Tuning an antibody Fv against a bacterial methyltransferase

The target is a class I SAM-dependent methyltransferase from Roseibium aggregatum, possibly one domain of the protein: MITLDQVEKARRNYASLLRQFMIEGNSYHDRAPLLPHNLIRNCQLIVDRYELLKLIPKHGICAEIGTDKAAFAKKILELTDPKKLHIFELDTSRIEYENIQIAIEVGKCSVVEGDSAVNLSKFDDCFFDWVYIDGDHRYGGVKKDLEIAAQKVKQDGLIVLNDYTTWSPVGMTHCGVARAVNEFCIENNYELIFMAFQTMFYNDVVIRRVD

The starting binder is an antibody Fv: VH: DVQLQESGPSLVKPSQTLSLTCSVTGDSVSSGDWSWIRKFPGNRLEYMGYVDLSGITYYNPSLKSRISITRDTSKNQYYLDLNSVTTEDTATYYCANVALEYWGQGTLVTVSA VL: DIVLTQSPATLSVTPGNSVSLSCRASQSVSKYFHWYQQKSHESPRLLIKFVSELLSGIPSRFSGSGSGTDFTLSINSVETEDFGMYFCQQFDKQNKTFGGGTKLEIK

Predicted starting complex, target first:
């Protein structure tokens, strides 16, 4: 039986090792640059990710990169009523197909197995009304997915990213999403237009091109 | 109302490619998902695959090395190509929407030397 | 793949009598289970979706039931227009499979 004292001892040991690792000159954290005011001045705070979906264009062609059990995909289908949702997932064995099975049967949803950057690159540029990124949370993976998604969304299309943070409290590890997003927005003139709260602060953020 | 109509040769020789056309009326090929199904002698049905509104395909694993489903949105048609056929590919071929609610009339293709 | 086994392969019935057609799955299937009718020289026709939901225009003498691995199509008081082939179909993930069919014929 595991006690709280055992958990706290493990946490202190982890913190000590990480501190020593960084003292030795190693890099660990993915620090996000601050966004200039003009890229955040239109950002609205939204109660949660489900209220956020009600603000996303309905009846469009959209994608979800990383679906896990497809629980959120079910909400996308219910709340945005898309013409088509393409799900990109490296490991489809975890999908709980009852969440999306009706949509697949009637042609509103498809599952594309494999590397998301490779598979997404096969679509025409400016194809999607919006893309939801929830795949690899490491900086390099997020950056790769974000760069491809930006090519594949329409000029006025939206990119939504899960886990807009520098730290994963459940995983007890660094998260690269906030760094990748902020660098991308600065480099490519994208603005944040929505931020949706989530428990444990794995917040969602919505970005679009500034015109 | 959606209507589907198969067309193509009724006789194909072994080792050749079986090629069929489905003409769609009452709906746009570019806004729907479209399937091919076949019925063998002895009444066994086999789902072959689909092409979706984005041009992404799904193929039955038993056929995936030989099958291609494509579309031409300007003609409002979609196509079946089945490579390297044998006499065991003799069947009635149907086009249908992905939900299998609307079916074509079917076309018998015989594979014979 | 899930294999659907229909029985009997042929069912002979006098019009006016009731029949039941069986479809057995090799592993448990959920509600994504459908029945099709195919009359001579016609295309398949969807009769019942989601185990028991009759499509519009299908006579009320048709009904579907079952769960898990065992599914039944029932026809109460068979009419002459009902003779033909009946297929069960399941949908799992992205794949659709059909049963081998039951031929309903006049006795």
């Amino acid at each position: 039986m595991i006690t709280l004292d055992q958990v706290e001892k493990a946490r202190r040991n982890y913190a000590s090792l990480l501190r020593q690792f960084m003292i030795e000159g190693n890099s660990y954290h993915d620090r996000a640059p601050l966004l200039p005011h003009n890229l955040i001045r239109n950002c609205q705070l939204i109660v949660d990710r489900y209220e956020l979906l009600k603000l996303i264009p309905k009846h469009g062609i959209c994608a979800e990169i990383g679906t896990d059990k497809a629980a959120f995909a079910k909400k996308i289908l219910e709340l945005t009523d898309p013409k088509k949702l393409h799900i990109f997932e490296l490991d489809t064995s975890r999908i709980e197909y009852e969440n999306i099975q009706i949509a697949i049967e009637v042609g509103k949803c498809s599952v594309v197995e494999g590397d998301s950057a490779v598979n997404l690159s096969k679509f025409d540029d400016c194809f999607f009304d919006w893309v939801y990124i929830d795949g690899d949370h490491r900086y390099g993976g997020v950056k790769k997915d974000l760069e491809i998604a930006a090519q594949k969304v329409k000029q006025d299309g939206l990119i939504v990213l899960n886990d807009y943070t520098t730290w994963s409290p459940v995983g007890m590890t660094h998260c690269g999403v906030a760094r990748a997003v902020n660098e991308f927005c600065i480099e490519n003139n994208y603005e944040l237009i929505f931020m949706a709260f989530q428990t444990m602060f794995y917040n969602d953020v919505v970005i679009r091109r500034v015109d | 109302d959606v209507q589907l109509q198969e067309s193509g040769p009724s006789l194909v020789k072994p080792s050749q490619t079986l090629s069929l056309t489905c003409s769609v009326t009452g709906d746009s090929v570019s806004s729907g998902d479209w399937s091919w199904i076949r019925k063998f002698p002895g009444n066994r049905l086999e789902y072959m695959g689909y092409v979706d509104l984005s041009g992404i395909t799904y193929y039955n694993p038993s056929l995936k090395s030989r099958i291609s489903i494509t579309r031409d949105t300007s003609k409002n048609q979609y196509y079946l190509d089945l490579n390297s056929v044998t006499t065991e590919d003799t069947a009635t071929y149907y086009c249908a929407n992905v939900a299998l609610e609307y079916w074509g009339q079917g076309t018998l293709v015989t594979v014979s030397a | 793949d899930i294999v659907l086994t229909q029985s009997p392969a042929t069912l002979s019935v006098t019009p006016g009598n009731s029949v039941s057609l069986s479809c057995r799955a090799s592993q448990s299937v959920s509600k994504y289970f459908h029945w099709y009718q195919q009359k001579s020289h016609e295309s398949p026709r969807l009769l019942i979706k989601f185990v028991s939901e009759l499509l519009s225009g299908i006579p009320s003498r048709f009904s579907g039931s079952g769960s898990g691995t065992d599914f039944t199509l029932s026809i109460n008081s068979v009419e002459t227009e009902d003779f033909g082939m009946y297929f069960c179909q399941q949908f799992d993930k992205q794949n659709k499979t059909f049963g081998g069919g039951t031929k309903l014929e006049i006795k």

The site has two parts. A target helix presents Tyr97, Glu98, Gln101, Ile102, Ile104, Glu105 and Val106. Beside it, strands supply Ile61, Lys84, His86, Ser110, Val111 and Val112, and loops add Lys83, Gly107, Phe123 and Phe127. VL mainly faces the helix, and VH the strands and loops.

Binder residues carry the label VH or VL and are numbered sequentially along each chain; unlabelled residues belong to the target. Every structure and outcome here is computed, and none has been checked by experiment. Each mutant is compared with the reference, the best design so far, which is initially the starting Fv.

What does VH p.Ser54Asp do in CDR-H2?

Prediction: The mutant binds worse in silico. The serine hydrogen-bonds to His86 and packs against it, Phe123 and Phe127. With aspartate, the model cannot place the binder reliably. A larger, charged group probably sits poorly against these aromatic rings. The reference stays.

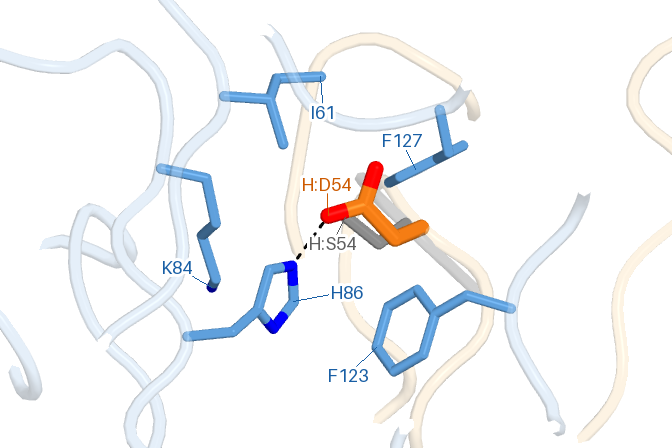
VH p.Ser54Asp near His86, Phe123 and Phe127, with the old side chain in gray, the new one in orange and target residues in blue. The close-ups each come from a single predicted structure, whose polar contacts are dashed; the description keeps to bonds found in a majority of the models.

How does VH p.Leu53Tyr fare together with VL p.Tyr32Asn?

Prediction: The pair is predicted to impair binding and is dropped. VH Leu53 lies against Ile61, Lys83 and Lys84, while VL Tyr32 covers Gln101 and Ile102. The mutant's position is uncertain. Added bulk in CDR-H2 or lost aromatic surface in CDR-L1 could be responsible.

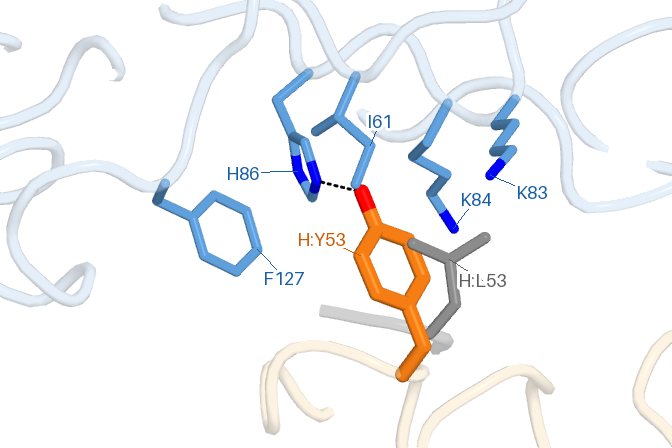
VH p.Leu53Tyr beside Ile61, Lys83 and Lys84.

What follows from combining VH p.Asp52Thr and VL p.Lys93Asp?

Prediction: This is a poorer predicted binder, so the reference holds. VH Asp52 forms a salt bridge with Lys84, which neutral threonine cannot do. VL Lys93, in CDR-L3, packs against Tyr97 and makes a backbone hydrogen bond with Gln101; aspartate is shorter and oppositely charged. No dependable arrangement emerges, and the two effects cannot be separated.

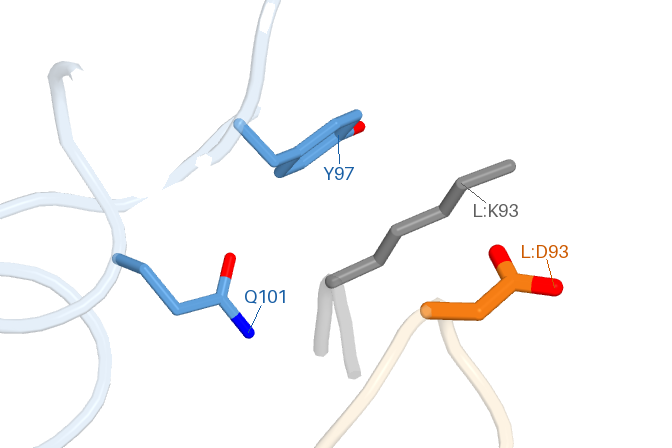
VL p.Lys93Asp laid onto the reference pose, with Tyr97 and Gln101.

What happens with VH p.Ala99Pro and VL p.Lys96Arg?

Prediction: The mutant is predicted to bind better and becomes the reference. In CDR-H3, the alanine only grazes Glu105 and Val106, and the proline only grazes Glu105. In CDR-L3, the lysine's faint contact with Glu105 becomes a hydrogen bond from arginine to that residue's backbone, while elsewhere VH Asp33 stops packing on Gly107. Arginine's reach may help, as may proline's stiffening of the loop, but neither is tested alone.

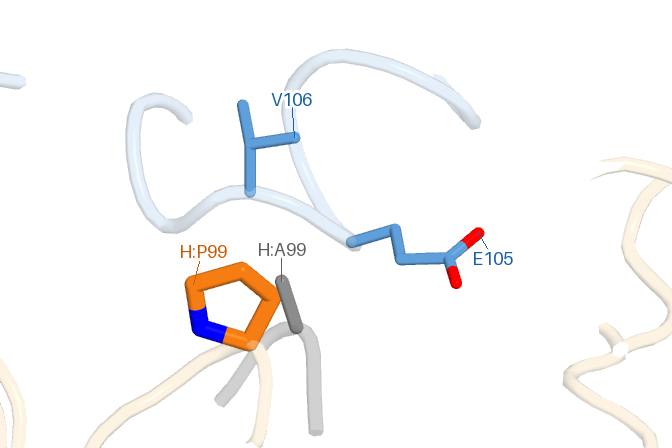
VH p.Ala99Pro next to Glu105 and Val106.

How does the Fv respond to VH p.Asp33Tyr with VL p.Tyr32Lys?

Prediction: Predicted affinity is far lower, and both mutations are discarded. VH Asp33, in CDR-H1, has its own salt bridge to Lys84, and VL Tyr32 rests on Gln101 and Ile102. The mutant gives up both the charge and that ring, and finds no convincing fit. Either loss might suffice.

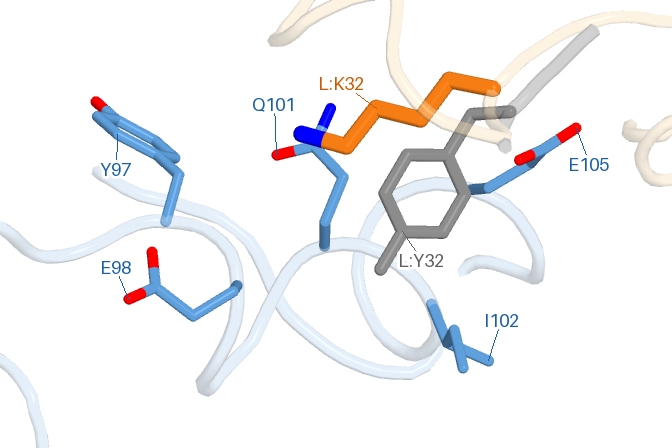
VL p.Tyr32Lys laid onto the reference pose, near Gln101 and Ile102.

What is the effect of VH p.Ser31His plus VH p.Val98Ala?

Prediction: The mutant underperforms badly in silico and is set aside. In the reference, VH Ser31 has no lasting target contact and VH Val98 just brushes Glu105, yet the mutant cannot be positioned with confidence. The contacts do not explain this; altered loop shape is one possibility.

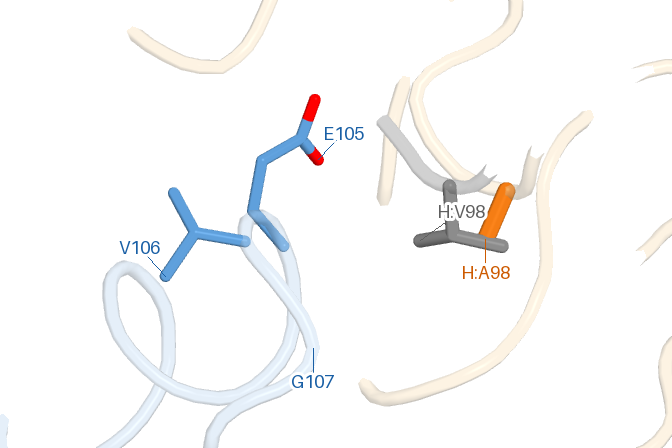
VH p.Val98Ala beside Glu105, Val106 and Gly107.

What does VL p.Tyr32Lys do alone?

Prediction: It is predicted to bind far worse, and the reference stays. The ring's packing on Gln101 and Ile102 gives way to an unresolved interface. A flexible, charged chain is probably a poor substitute for a flat aromatic face, even with Glu98 and Glu105 nearby. This mutation could account for the earlier result with VH p.Asp33Tyr, whose own effect remains unknown.

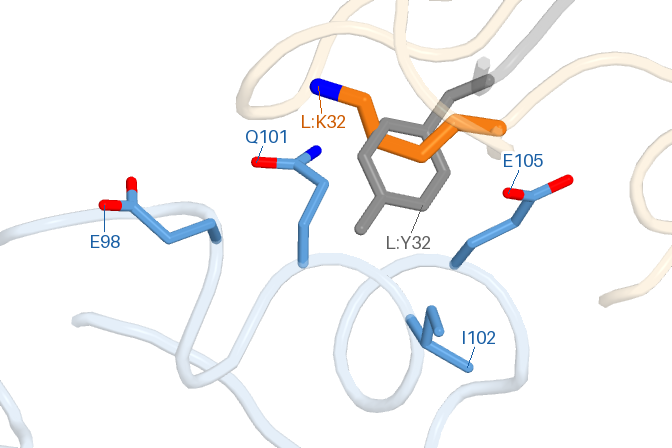
VL p.Tyr32Lys with Glu98, Gln101, Ile102 and Glu105.

Does VH p.Asp52Glu make a difference?

Prediction: The mutant is a far better predicted binder and takes over as the reference. One extra methylene trades the packing and salt bridge with Lys84 for hydrogen bonds to His86 and Ser110. Around it, VH Ser31 gains a backbone hydrogen bond with Lys83, VH Leu53 reaches Phe127, and VH Tyr58 hydrogen-bonds to the Val111 backbone. VH Ser54 lets go of His86. Since the charge is unchanged, the longer reach likely lets VH settle more fully against the strands.

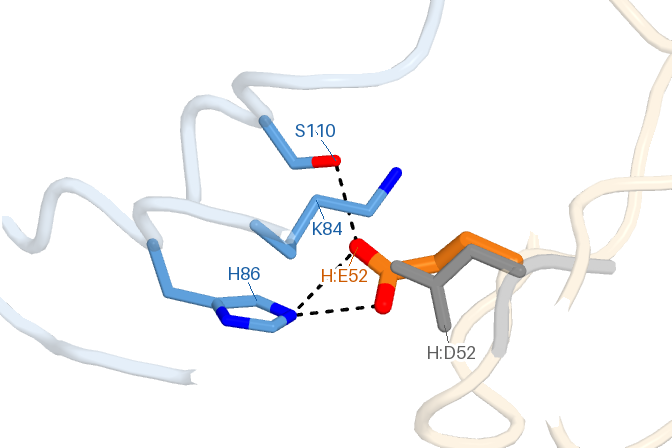
VH p.Asp52Glu among Lys84, His86 and Ser110.

What about VH p.Asp33Pro?

Prediction: It is predicted to impair binding severely and is not kept. The aspartate provides the remaining salt bridge to Lys84, and with proline the model settles on no clear complex. The missing charge is a plausible cause, although proline may also distort CDR-H1.

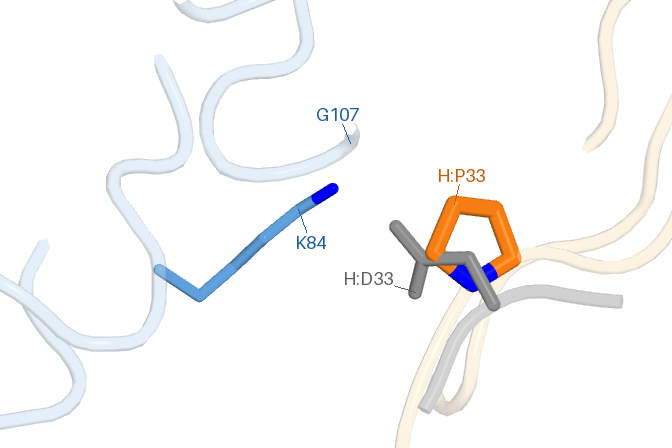
VH p.Asp33Pro near Lys84 and Gly107.

How does VL p.Phe91Asp behave in CDR-L3?

Prediction: Predicted affinity is much lower, leaving the reference in place. The phenylalanine packs against Gln101, Ile104 and Glu105, whereas the aspartate mutant has no trustworthy placement. It probably suffers twice, losing nonpolar cover for Ile104 and bringing a negative charge close to Glu105.

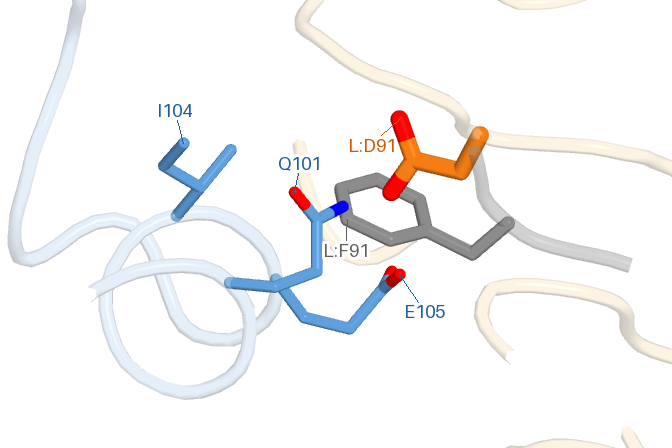
VL p.Phe91Asp facing Gln101, Ile104 and Glu105.

What comes of VL p.Lys93Gly?

Prediction: The mutant underperforms by a wide margin in silico and is dropped. Lysine's packing on Tyr97 and backbone hydrogen bond with Gln101 shrink to glancing contacts with those two residues and Ile104. VL Arg96 also loses its bond to Glu105. The long side chain seems to anchor CDR-L3, and glycine may let the loop loosen.

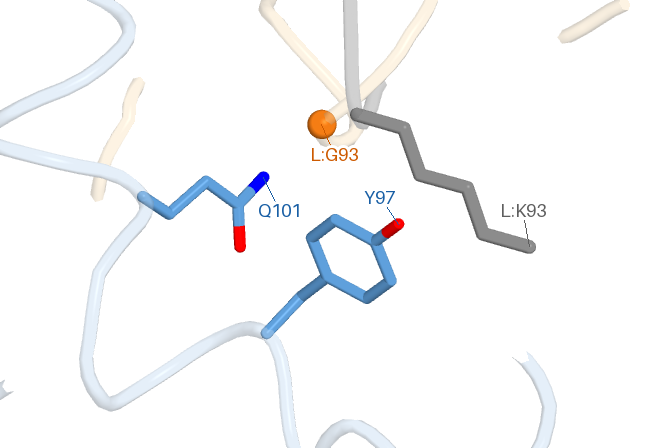
VL p.Lys93Gly beside Tyr97 and Gln101.

And what of VH p.Ser54Gly?

Prediction: This mutation is predicted to improve binding and joins the reference. The serine, no longer bonded to His86, packs on Phe123 and Phe127; glycine only skims all three. However, VH Glu52 now packs against Ser110 and VH Leu53 against Ile61, though VH Pro99 slips off Val106. Taken with the aspartate result, this suggests a tight spot where less bulk lets the neighbors sit better.

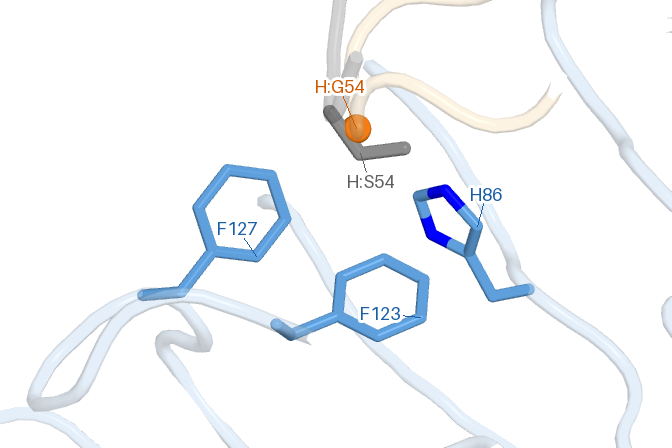
VH p.Ser54Gly against His86, Phe123 and Phe127.

What do VL p.Asp92Tyr and VL p.Asn95Leu do together?

Prediction: The pair outperforms the reference in silico and replaces it. VL position 92 has only marginal contact with Gln101 before and after, and VL position 95 has no steady partner either way. Elsewhere, VH Pro99 regains Val106, VL Phe50 packs on Glu105, and VL Phe91 swaps packing on Gln101 for a backbone hydrogen bond. The benefit looks indirect, perhaps from a reshaped CDR-L3 or less negative charge near the acidic helix, and cannot be assigned to either mutation.

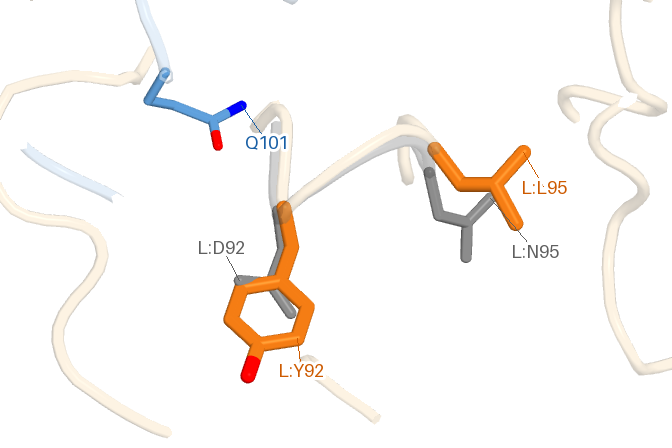
VL p.Asp92Tyr and VL p.Asn95Leu, with Gln101.

How does VL p.His34Ser compare?

Prediction: Predicted affinity is about the same, so the reference is retained. This CDR-L1 histidine packs on and hydrogen-bonds to Glu105, while serine makes no stable contact. VL Phe50 also loses Glu105, VL Phe91 loses Ile104, and VH Ser31 loses its bond with Lys83. In exchange, VL Ser30 and VL Tyr32 hydrogen-bond to Glu98, with the tyrosine packing there too. The gains and losses appear to cancel.

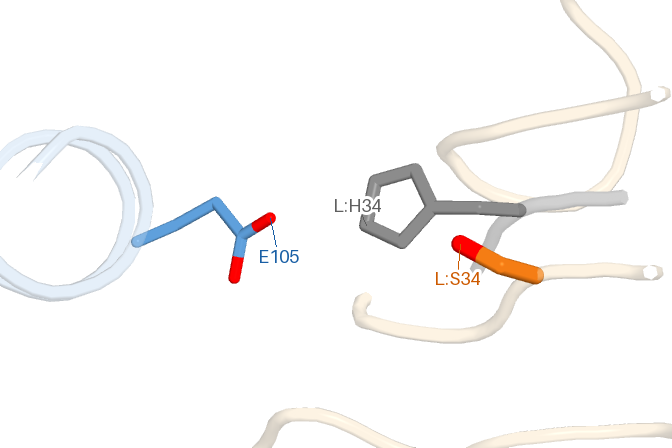
VL p.His34Ser next to Glu105.

What results from VH p.Ser31Gln with VH p.Pro99Val?

Prediction: The mutant is predicted to bind about equally well and is not adopted. Glutamine keeps serine's backbone hydrogen bond with Lys83, and valine packs on Val106 as proline does. VL Tyr92 picks up contact with Tyr97, without evident benefit. Both replacements seem to fill the existing roles.

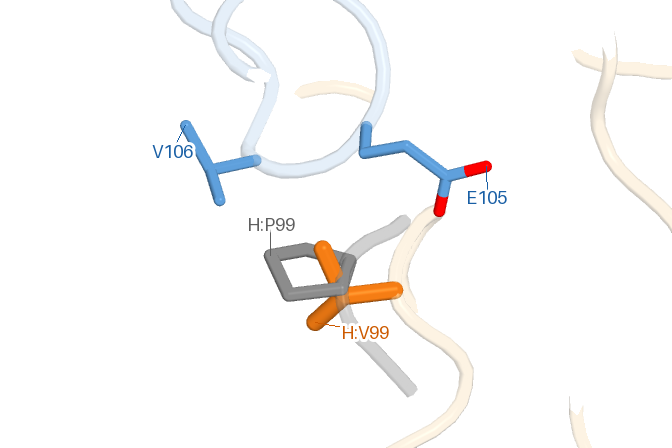
VH p.Pro99Val beside Glu105 and Val106.

The best design carries VH p.Asp52Glu, p.Ser54Gly and p.Ala99Pro, with VL p.Asp92Tyr, p.Asn95Leu and p.Lys96Arg. It is predicted to bind far better than the starting Fv, and its interface is modelled with confidence: VH: DVQLQESGPSLVKPSQTLSLTCSVTGDSVSSGDWSWIRKFPGNRLEYMGYVELGGITYYNPSLKSRISITRDTSKNQYYLDLNSVTTEDTATYYCANVPLEYWGQGTLVTVSA VL: DIVLTQSPATLSVTPGNSVSLSCRASQSVSKYFHWYQQKSHESPRLLIKFVSELLSGIPSRFSGSGSGTDFTLSINSVETEDFGMYFCQQFYKQLRTFGGGTKLEIK

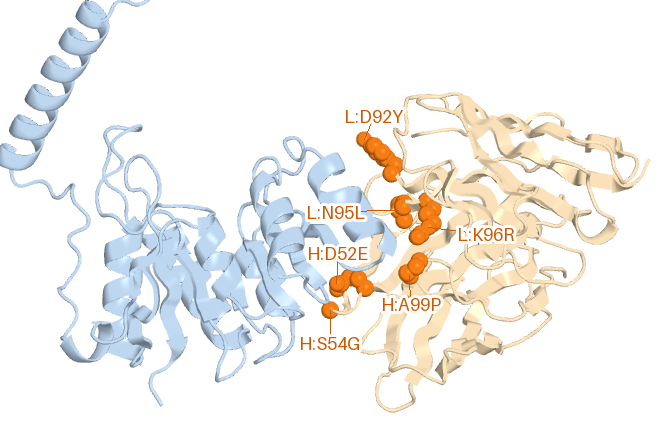
The whole final complex, with the target pale blue, the binder pale orange and side chains that differ from the start as orange spheres.

On the strand side of this target, the predictions favor two acids with separate jobs: VH Asp33 pairs with Lys84, and the longer VH Glu52 reaches His86 and Ser110. Glycine suits VH position 54, alongside VH Leu53 packing on Ile61 and Phe127. VH Ile56 against Val112 and Phe123, and VH Tyr58 against Val111, extend this surface, though neither is varied.

On the helix, the predictions favor aromatic faces at VL Tyr32 and VL Phe91, covering Ile102 and Ile104, and the long VL Lys93 against Tyr97. VL Arg96 bonding to the Glu105 backbone, a compact nonpolar residue at VH position 99, and the VL Tyr92 and VL Leu95 pair also fit, although all are supported only in combination. The bond from VL His34 to Glu105 appears replaceable.

The predictions argue against putting charge in place of those aromatic rings, aspartate at VH position 54, proline at VH position 33 and glycine at VL position 93. They also counsel care with residues that make little contact, since changes there can shift predicted binding in either direction.